The target is a MarR family winged helix-turn-helix transcriptional regulator from the Bacillus subtilis group.

Target sequence: MLKKDDPREEVIINAFRTSTLLERISRNLVSKAGLTSLHQCVILENLLNSGDLSLKDLVGKTSVTKQNMTGMVDRLRQNGFVTTFDSPQDRRITLVRITSKGKQALSDANNLSAQSNKVAFKSFGQEDIIAFNHYLELMISNLIDLK

Starting binder, 94 residues: SNNELADDEEIEEAIGDVKNLIDEIEDALEKEPLSDKTIKVFNKLLKALKAQLKILEAGINEGTGVSEDQMEEILFYFKIYAFVFQVYLHAARQ

Predicted structure:
């Protein structure tokens, strides 16, 4: 389908291979940090950055559906990454708070990601990384025009 | 658990993605004004995607699982098939 002897097609094939490797590496890193999905990382990041949030707030700040959010928060709570409590402003509203264990899990995932990035670019000089990112940005801009 | 095998949640997600793309290609074959060349390409994509689906479904239904290496290869080629479908579909709609 794509021809390997065309430099443009070789770049596209390698972009797909890189994307697949990054996705699998990310899933593995999240698991090593004690989380079960990248969505859990996003929930914890929002709690860290924004403070205590309701389930409604979390649905509004993420792409996670209302149906799935309750289950994800319950799993995070069961594993000790968050706690829940009544809002001081309205005791009918349940707020979600990140715990010290949750902050550590997020920090571990971020540290493993940073180590992974260091390995991914070990053969690159700083100027090469900057140029590579610039070429990716140009390609992304051209591809956005096609959608 | 065994890191040699992909977890069942990942396999089920891939089954859904592959089925969705099969449905999109079959819908395009029915509804779009496709050239003979594009029809041949879409039928080759369907054959490849149905082969992927068979491997994934066997992994769940027969309890054999899917290895991490097989899953990586399936996901890599799935991205290529989805990209090729979109390129030919876009061209057909022009």
């Amino acid at each position: 389908m794509l021809k390997k002897d065309d430099p443009r097609e070789e770049v596209i094939i390698n972009a797909f291979r890189t994307s697949t490797l990054l996705e699998r590496i990310s899933r593995n890193l999240v698991s090593k940090a004690g989380l079960t999905s990248l969505h859990q990382c996003v929930i914890l990041e929002n709690l860290l950055n924004s403070g205590d949030l309701s389930l409604k707030d979390l649905v509004g700040k993420t792409s996670v559906t209302k149906q799935n959010m309750t289950g994800m928060v319950d799993r995070l709570r069961q594993n000790g990454f968050v706690t829940t409590f009544d809002s001081p402003q309205d005791r009918r509203i349940t707020l979600v708070r990140i715990t010290s264990k949750g902050k550590q899990a997020l920090s571990d995932a971020n540290n493993l990601s940073a180590q992974s990035n260091k390995v991914a670019f070990k053969s690159f000089g700083q100027e090469d990384i900057i140029a590579f990112n610039h070429y990716l940005e140009l390609m992304i801009s051209n591809l956005i025009d096609l959608k | 658990s065994n890191n040699e095998l992909a977890d069942d949640e990942e396999i089920e997600e891939a089954i859904g993605d592959v089925k969705n793309l099969i449905d999109e290609i079959e819908d395009a074959l029915e509804k779009e004004p496709l050239s003979d060349k594009t029809i041949k390409v879409f039928n080759k994509l369907l054959k490849a995607l149905k082969a992927q689906l068979k491997i994934l479904e066997a992994g769940i239904n027969e309890g054999t699982g899917v290895s991490e290496d097989q899953m990586e290869e399936i996901l890599f080629y799935f991205k290529i098939y989805a990209f090729v479908f979109q390129v030919y579909l876009h061209a057909a709609r022009q």

Every structure and every verdict on binding below came from a computer model judging predicted interfaces, not from a laboratory measurement.

Following K79F, the target was predicted to be bound far worse than by the incumbent, which at this point was the starting design. K79 sits on the binder's third helix, where it lay against the target's F16 and S19 and formed a salt bridge with the target's E23. With phenylalanine there, the model could not place the binder with confidence, so F79 has no contacts to interpret. The likely problem is that phenylalanine has no positive charge to pair with E23. K79 stayed.

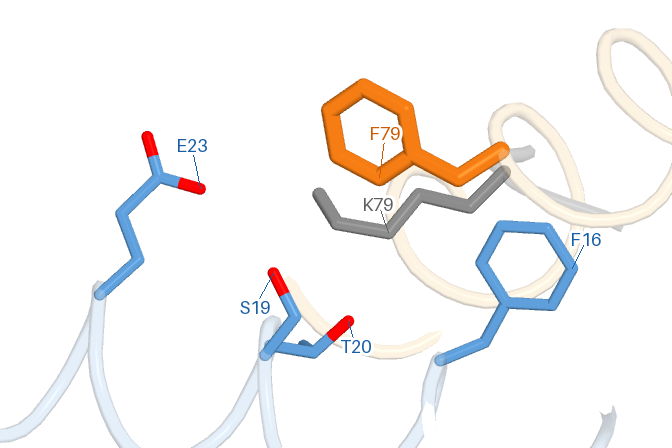
K79F on the binder, with the old side chain in gray, the new one in orange and the target's F16, S19, T20 and E23 in blue. Throughout, dashed lines are the polar contacts of just the one model drawn; the description keeps to bonds found in a majority of the models.

Mutant E72D; predicted target binding was enhanced by a plain margin. Position 72, also on helix 3, had held a glutamate that packed against the target's R24. The aspartate kept that contact, added one with the target's T20 and formed a salt bridge with R24. Both side chains are negative, so the gain probably reflects how well the charge was used rather than its presence alone. D72 was carried forward into the new incumbent.

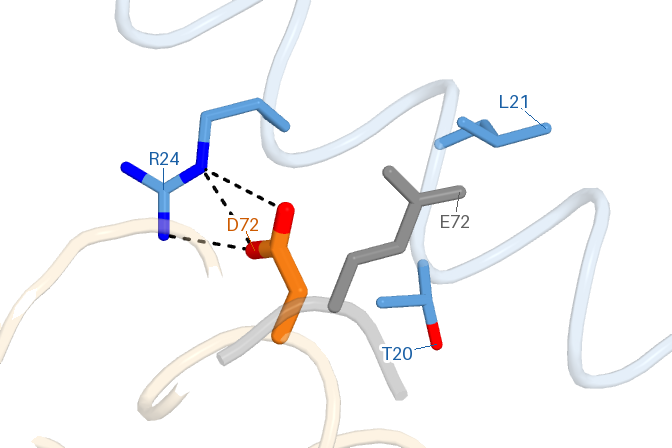
E72D beside the target's T20, L21 and R24.

What F83I did to predicted binding was weaken it severely. F83, further along helix 3, packed against the target's I12 and F16. Isoleucine is also greasy, but the model no longer found a pose it trusted. The inference is that this spot needs the larger, aromatic side chain, and not just any hydrophobic one. The incumbent kept F83.

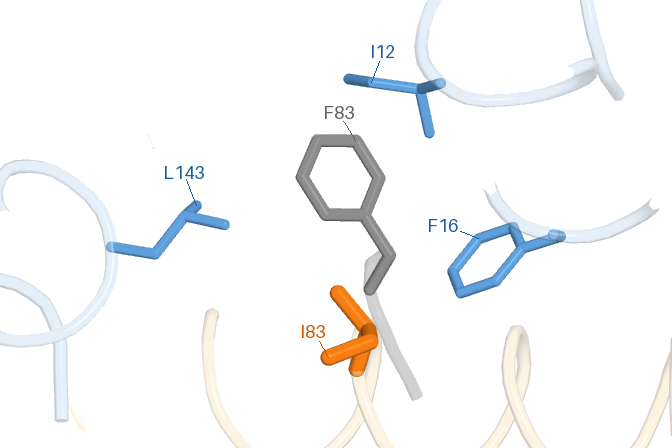
F83I near the target's I12, F16 and L143.

Following F83R/V84I, the target was predicted to be bound far worse than by the incumbent. F83 again gave up its place against I12 and F16, this time to a charged arginine, while its neighbor V84 had made only a marginal contact with the target's M1. No reliable pose came back for the pair. Putting a charge where an aromatic ring had met hydrophobic residues is a plausible cause, though the two edits were not tested apart. Neither was kept.

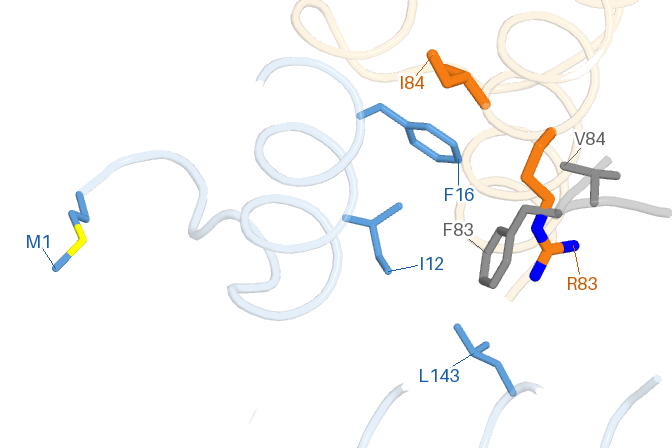
F83R/V84I near the target's M1, I12, F16 and L143.

Mutant E10I; predicted target binding was diminished, though not drastically. E10 is on the binder's first helix, where it formed salt bridges with the target's R24 and R27. I10 still lay against R27 but could not pair with either arginine, and the binder's E13 lost its own salt bridge with R27. New contacts from D69 to R24 and from Y81 to M1 did not make up the difference. Lost charge pairing is the likely reason, and E10 remained.

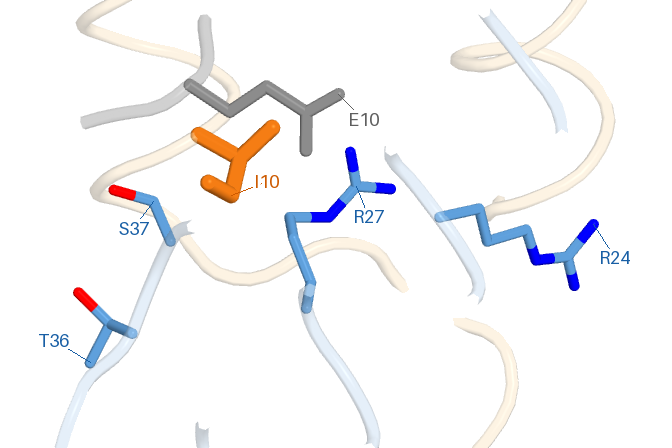
E10I beside the target's R24, R27, T36 and S37.

What D72F did to predicted binding was leave it about as it was. This edit replaced the recently gained aspartate, and with it the salt bridge to the target's R24. F72 packed instead on the target's T20 and L21, while the binder's F76 and K79 each picked up a contact with T20. E68 stopped packing on R24. The new contacts may have offset the lost charge pair. With no gain to show, the edit was dropped and D72 stayed.

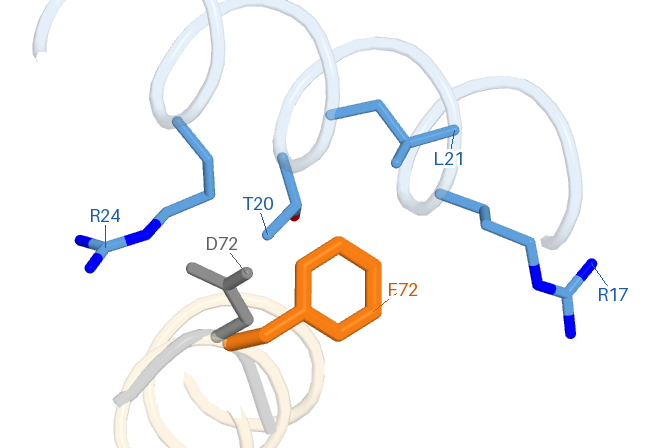
D72F among the target's R17, T20, L21 and R24.

Following E9Y, the target was predicted to be bound better than by the incumbent, by a plain margin. E9, on helix 1, had hydrogen bonds to the target's T36 and S37 and a salt bridge with its R75. Y9 gave those up and packed on T36 and R75. Nearby, E13 gained a backbone hydrogen bond to the target's N68 and packing on M72, and D17 gained a hydrogen bond to N68. Tyrosine's large aromatic side chain probably suits packing here well enough to outweigh the lost charge. Y9 joined the incumbent.

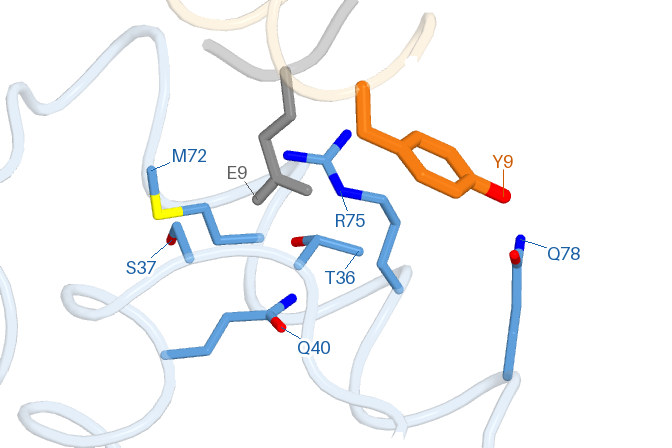
E9Y near the target's T36, S37, Q40, M72, R75 and Q78.

Mutant E68V; predicted target binding was preserved, with no clear change either way. E68, on helix 3, had both packed on the target's R24 and paired with its charge. V68 kept the packing and lost the salt bridge. One possible reading is that this charge was expendable because D72 and E10 also paired with R24. The incumbent went on with E68.

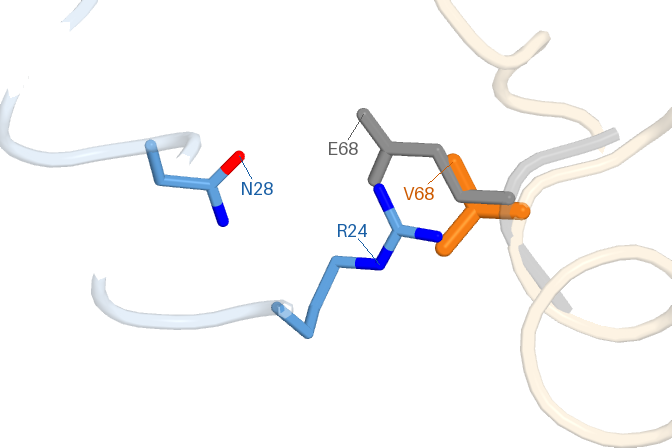
E68V beside the target's R24 and N28.

What E10L/D72E/F76T did to predicted binding was weaken it severely. L10 kept only packing on the target's R27, losing both salt bridges. E72 touched L21 instead of T20 and R24. F76 had packed on the target's I13, F16 and R17; T76 lost I13 but gained a hydrogen bond to T20. The whole binder shifted, and Y9 lost its contacts with T36 and R75. Less charge pairing and a smaller side chain at 76 could both have contributed, but the edits cannot be ranked. All three were discarded.

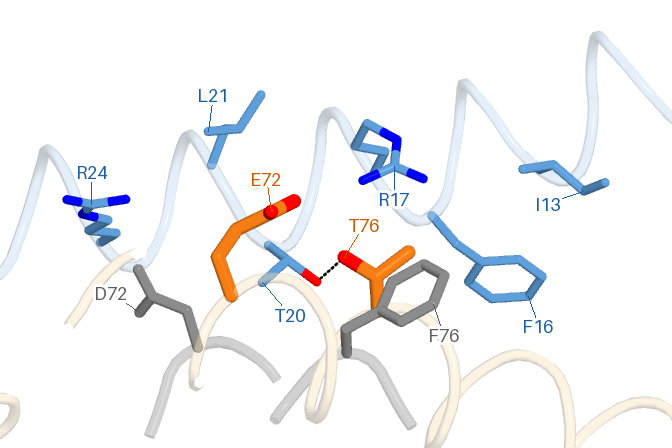
F76T and D72E, from the triple edit, near the target's I13, F16, R17, T20, L21 and R24.

Following E13R/E68G/D72T, the target was predicted to be bound far worse than by the incumbent. In the incumbent, E13 formed salt bridges with the target's R27 and R75, and E68 and D72 both paired with R24. The edits removed all three negative charges and placed a positive one at 13, facing a patch rich in arginine. Repulsion there is a reasonable suspicion, but the model gave no trustworthy pose and the edits came together. The incumbent was unchanged.

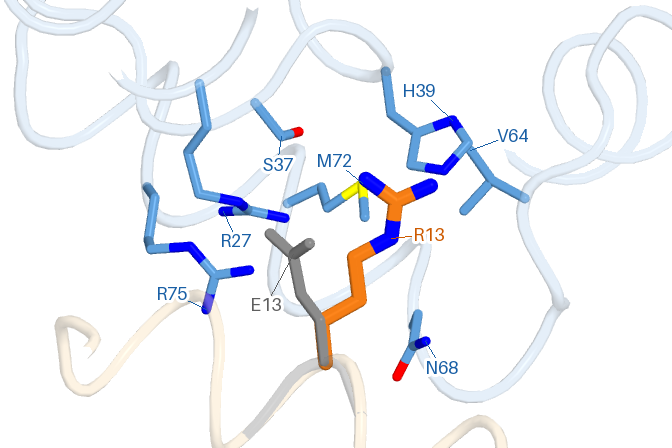
E13R, laid onto the earlier design's pose, near the target's R27, S37, H39, V64, N68, M72 and R75.

Mutant D72S; predicted target binding was sharply diminished. S72 made only slight contact with T20 and R24 and had no salt bridge. The backbone hydrogen bond from E13 to N68 and the packing of E68 on R24 also disappeared. Phenylalanine had been tolerated here without a charge, so lost charge alone is not a full explanation; serine offers neither charge nor bulk. D72 held its place.

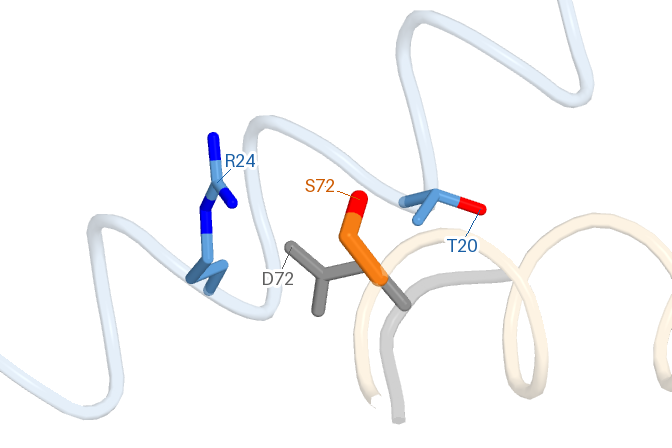
D72S beside the target's T20 and R24.

What E10P/K19R did to predicted binding was weaken it severely. P10 lost the salt bridges with R24 and R27 and scarcely met R27 at all. R19, also on helix 1, made only a faint contact with the target's Q67, where K19 had made no steady one. E13 gained a hydrogen bond to the target's H39. Proline is uncharged and tends to disrupt helices, so it is the likelier culprit, though the pair was not separated. Both edits were dropped.

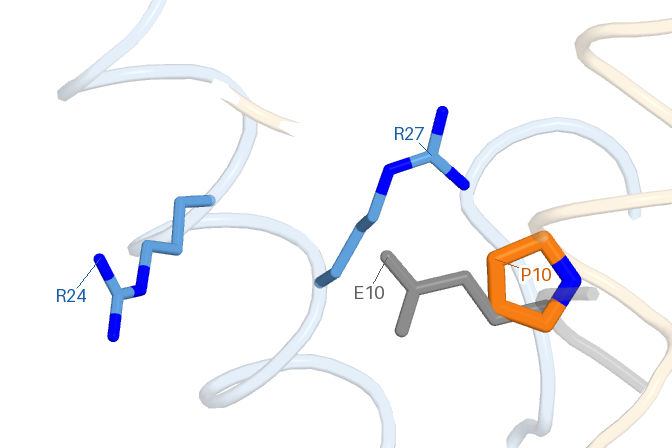
E10P, from the double edit, beside the target's R24 and R27.

Following Q70K/L75S/Q86L, the target was predicted to be bound better than by the incumbent, by a plain margin. All three positions are on helix 3. K70, like Q70, made no steady contact. S75 gained a hydrogen bond to the target's E23, where L75 had only grazed T20. L86 packed on the target's L146 and K147, which Q86 had not reached. A polar partner for E23 and a greasy one for L146 both make sense, but the credit cannot be divided. All three edits entered the incumbent.

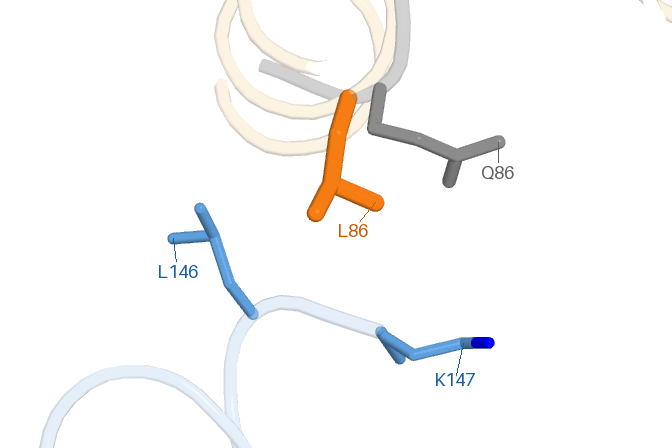
Q86L, from the triple edit, beside the target's L146 and K147.

Mutant D7P/E68V; predicted target binding was enhanced, again plainly. Position 7 lies in the loop before helix 1 and touched nothing steadily before or after. V68 again kept its packing on R24 without the salt bridge. E68V alone had made no clear difference in an earlier incumbent, so D7P may have helped, but the contacts do not show how. Both edits were kept.

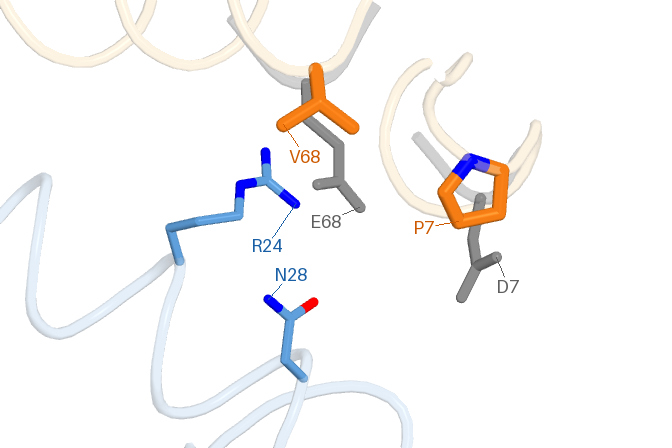
D7P/E68V, with the target's R24 and N28.

What E13T/G16W did to predicted binding was weaken it severely. E13 had a salt bridge with R27, a backbone hydrogen bond to N68 and packing on N68 and M72; T13 held none of these steadily. W16 found no steady contact either, Y9 lost T36, and D17 lost its hydrogen bond to N68. Threonine's missing charge and tryptophan's bulk are both plausible causes, and the test cannot separate them. Neither was adopted.

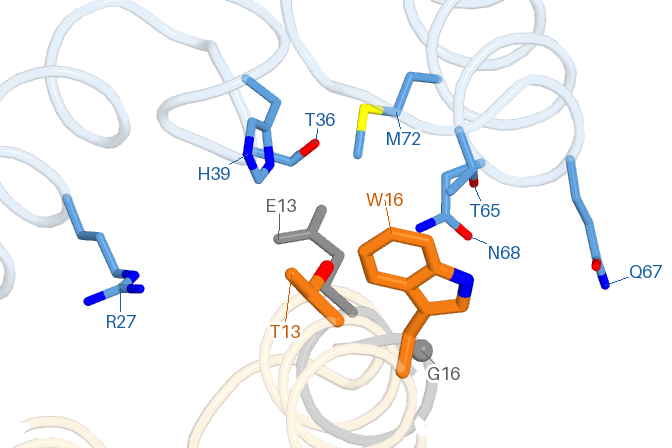
E13T/G16W near the target's R27, T36, H39, T65, Q67, N68 and M72.

The best design overall was therefore the incumbent carrying D7P, E9Y, E68V, Q70K, E72D, L75S and Q86L, predicted to bind far better than the start.

Final binder: SNNELAPDYEIEEAIGDVKNLIDEIEDALEKEPLSDKTIKVFNKLLKALKAQLKILEAGINEGTGVSVDKMDEISFYFKIYAFVFLVYLHAARQ

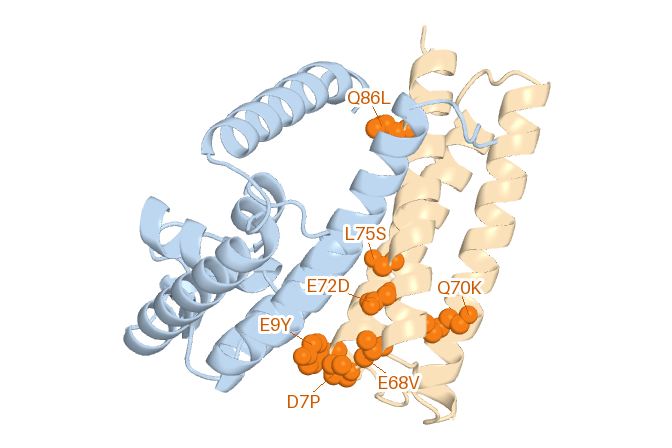
The whole final complex, with the target in pale blue, the binder in pale orange and the side chains that differ from the start as orange spheres.

For this target, the predictions favor a binder that brings negative charge to R24 and R27 and aromatic bulk to F16. On helix 1, glutamate at 10 is the best supported choice: isoleucine alone weakened binding, and leucine and proline fared badly in company. Glutamate at 13 also looks valuable, though both replacements came with other edits. Tyrosine at 9 suits T36 and R75.

On helix 3, aspartate at 72 did best; phenylalanine matched it, while serine was much worse. Position 68 tolerated valine. Position 79 wants a positive charge for E23, and 83 wants phenylalanine against F16. Phenylalanine at 76 probably matters too, but it was only tested in a group. Leucine at 86 and serine at 75 fit their surroundings, with their separate worth unproven. What to avoid is stripping the acids that face the arginines, or shrinking or charging the aromatic at 83.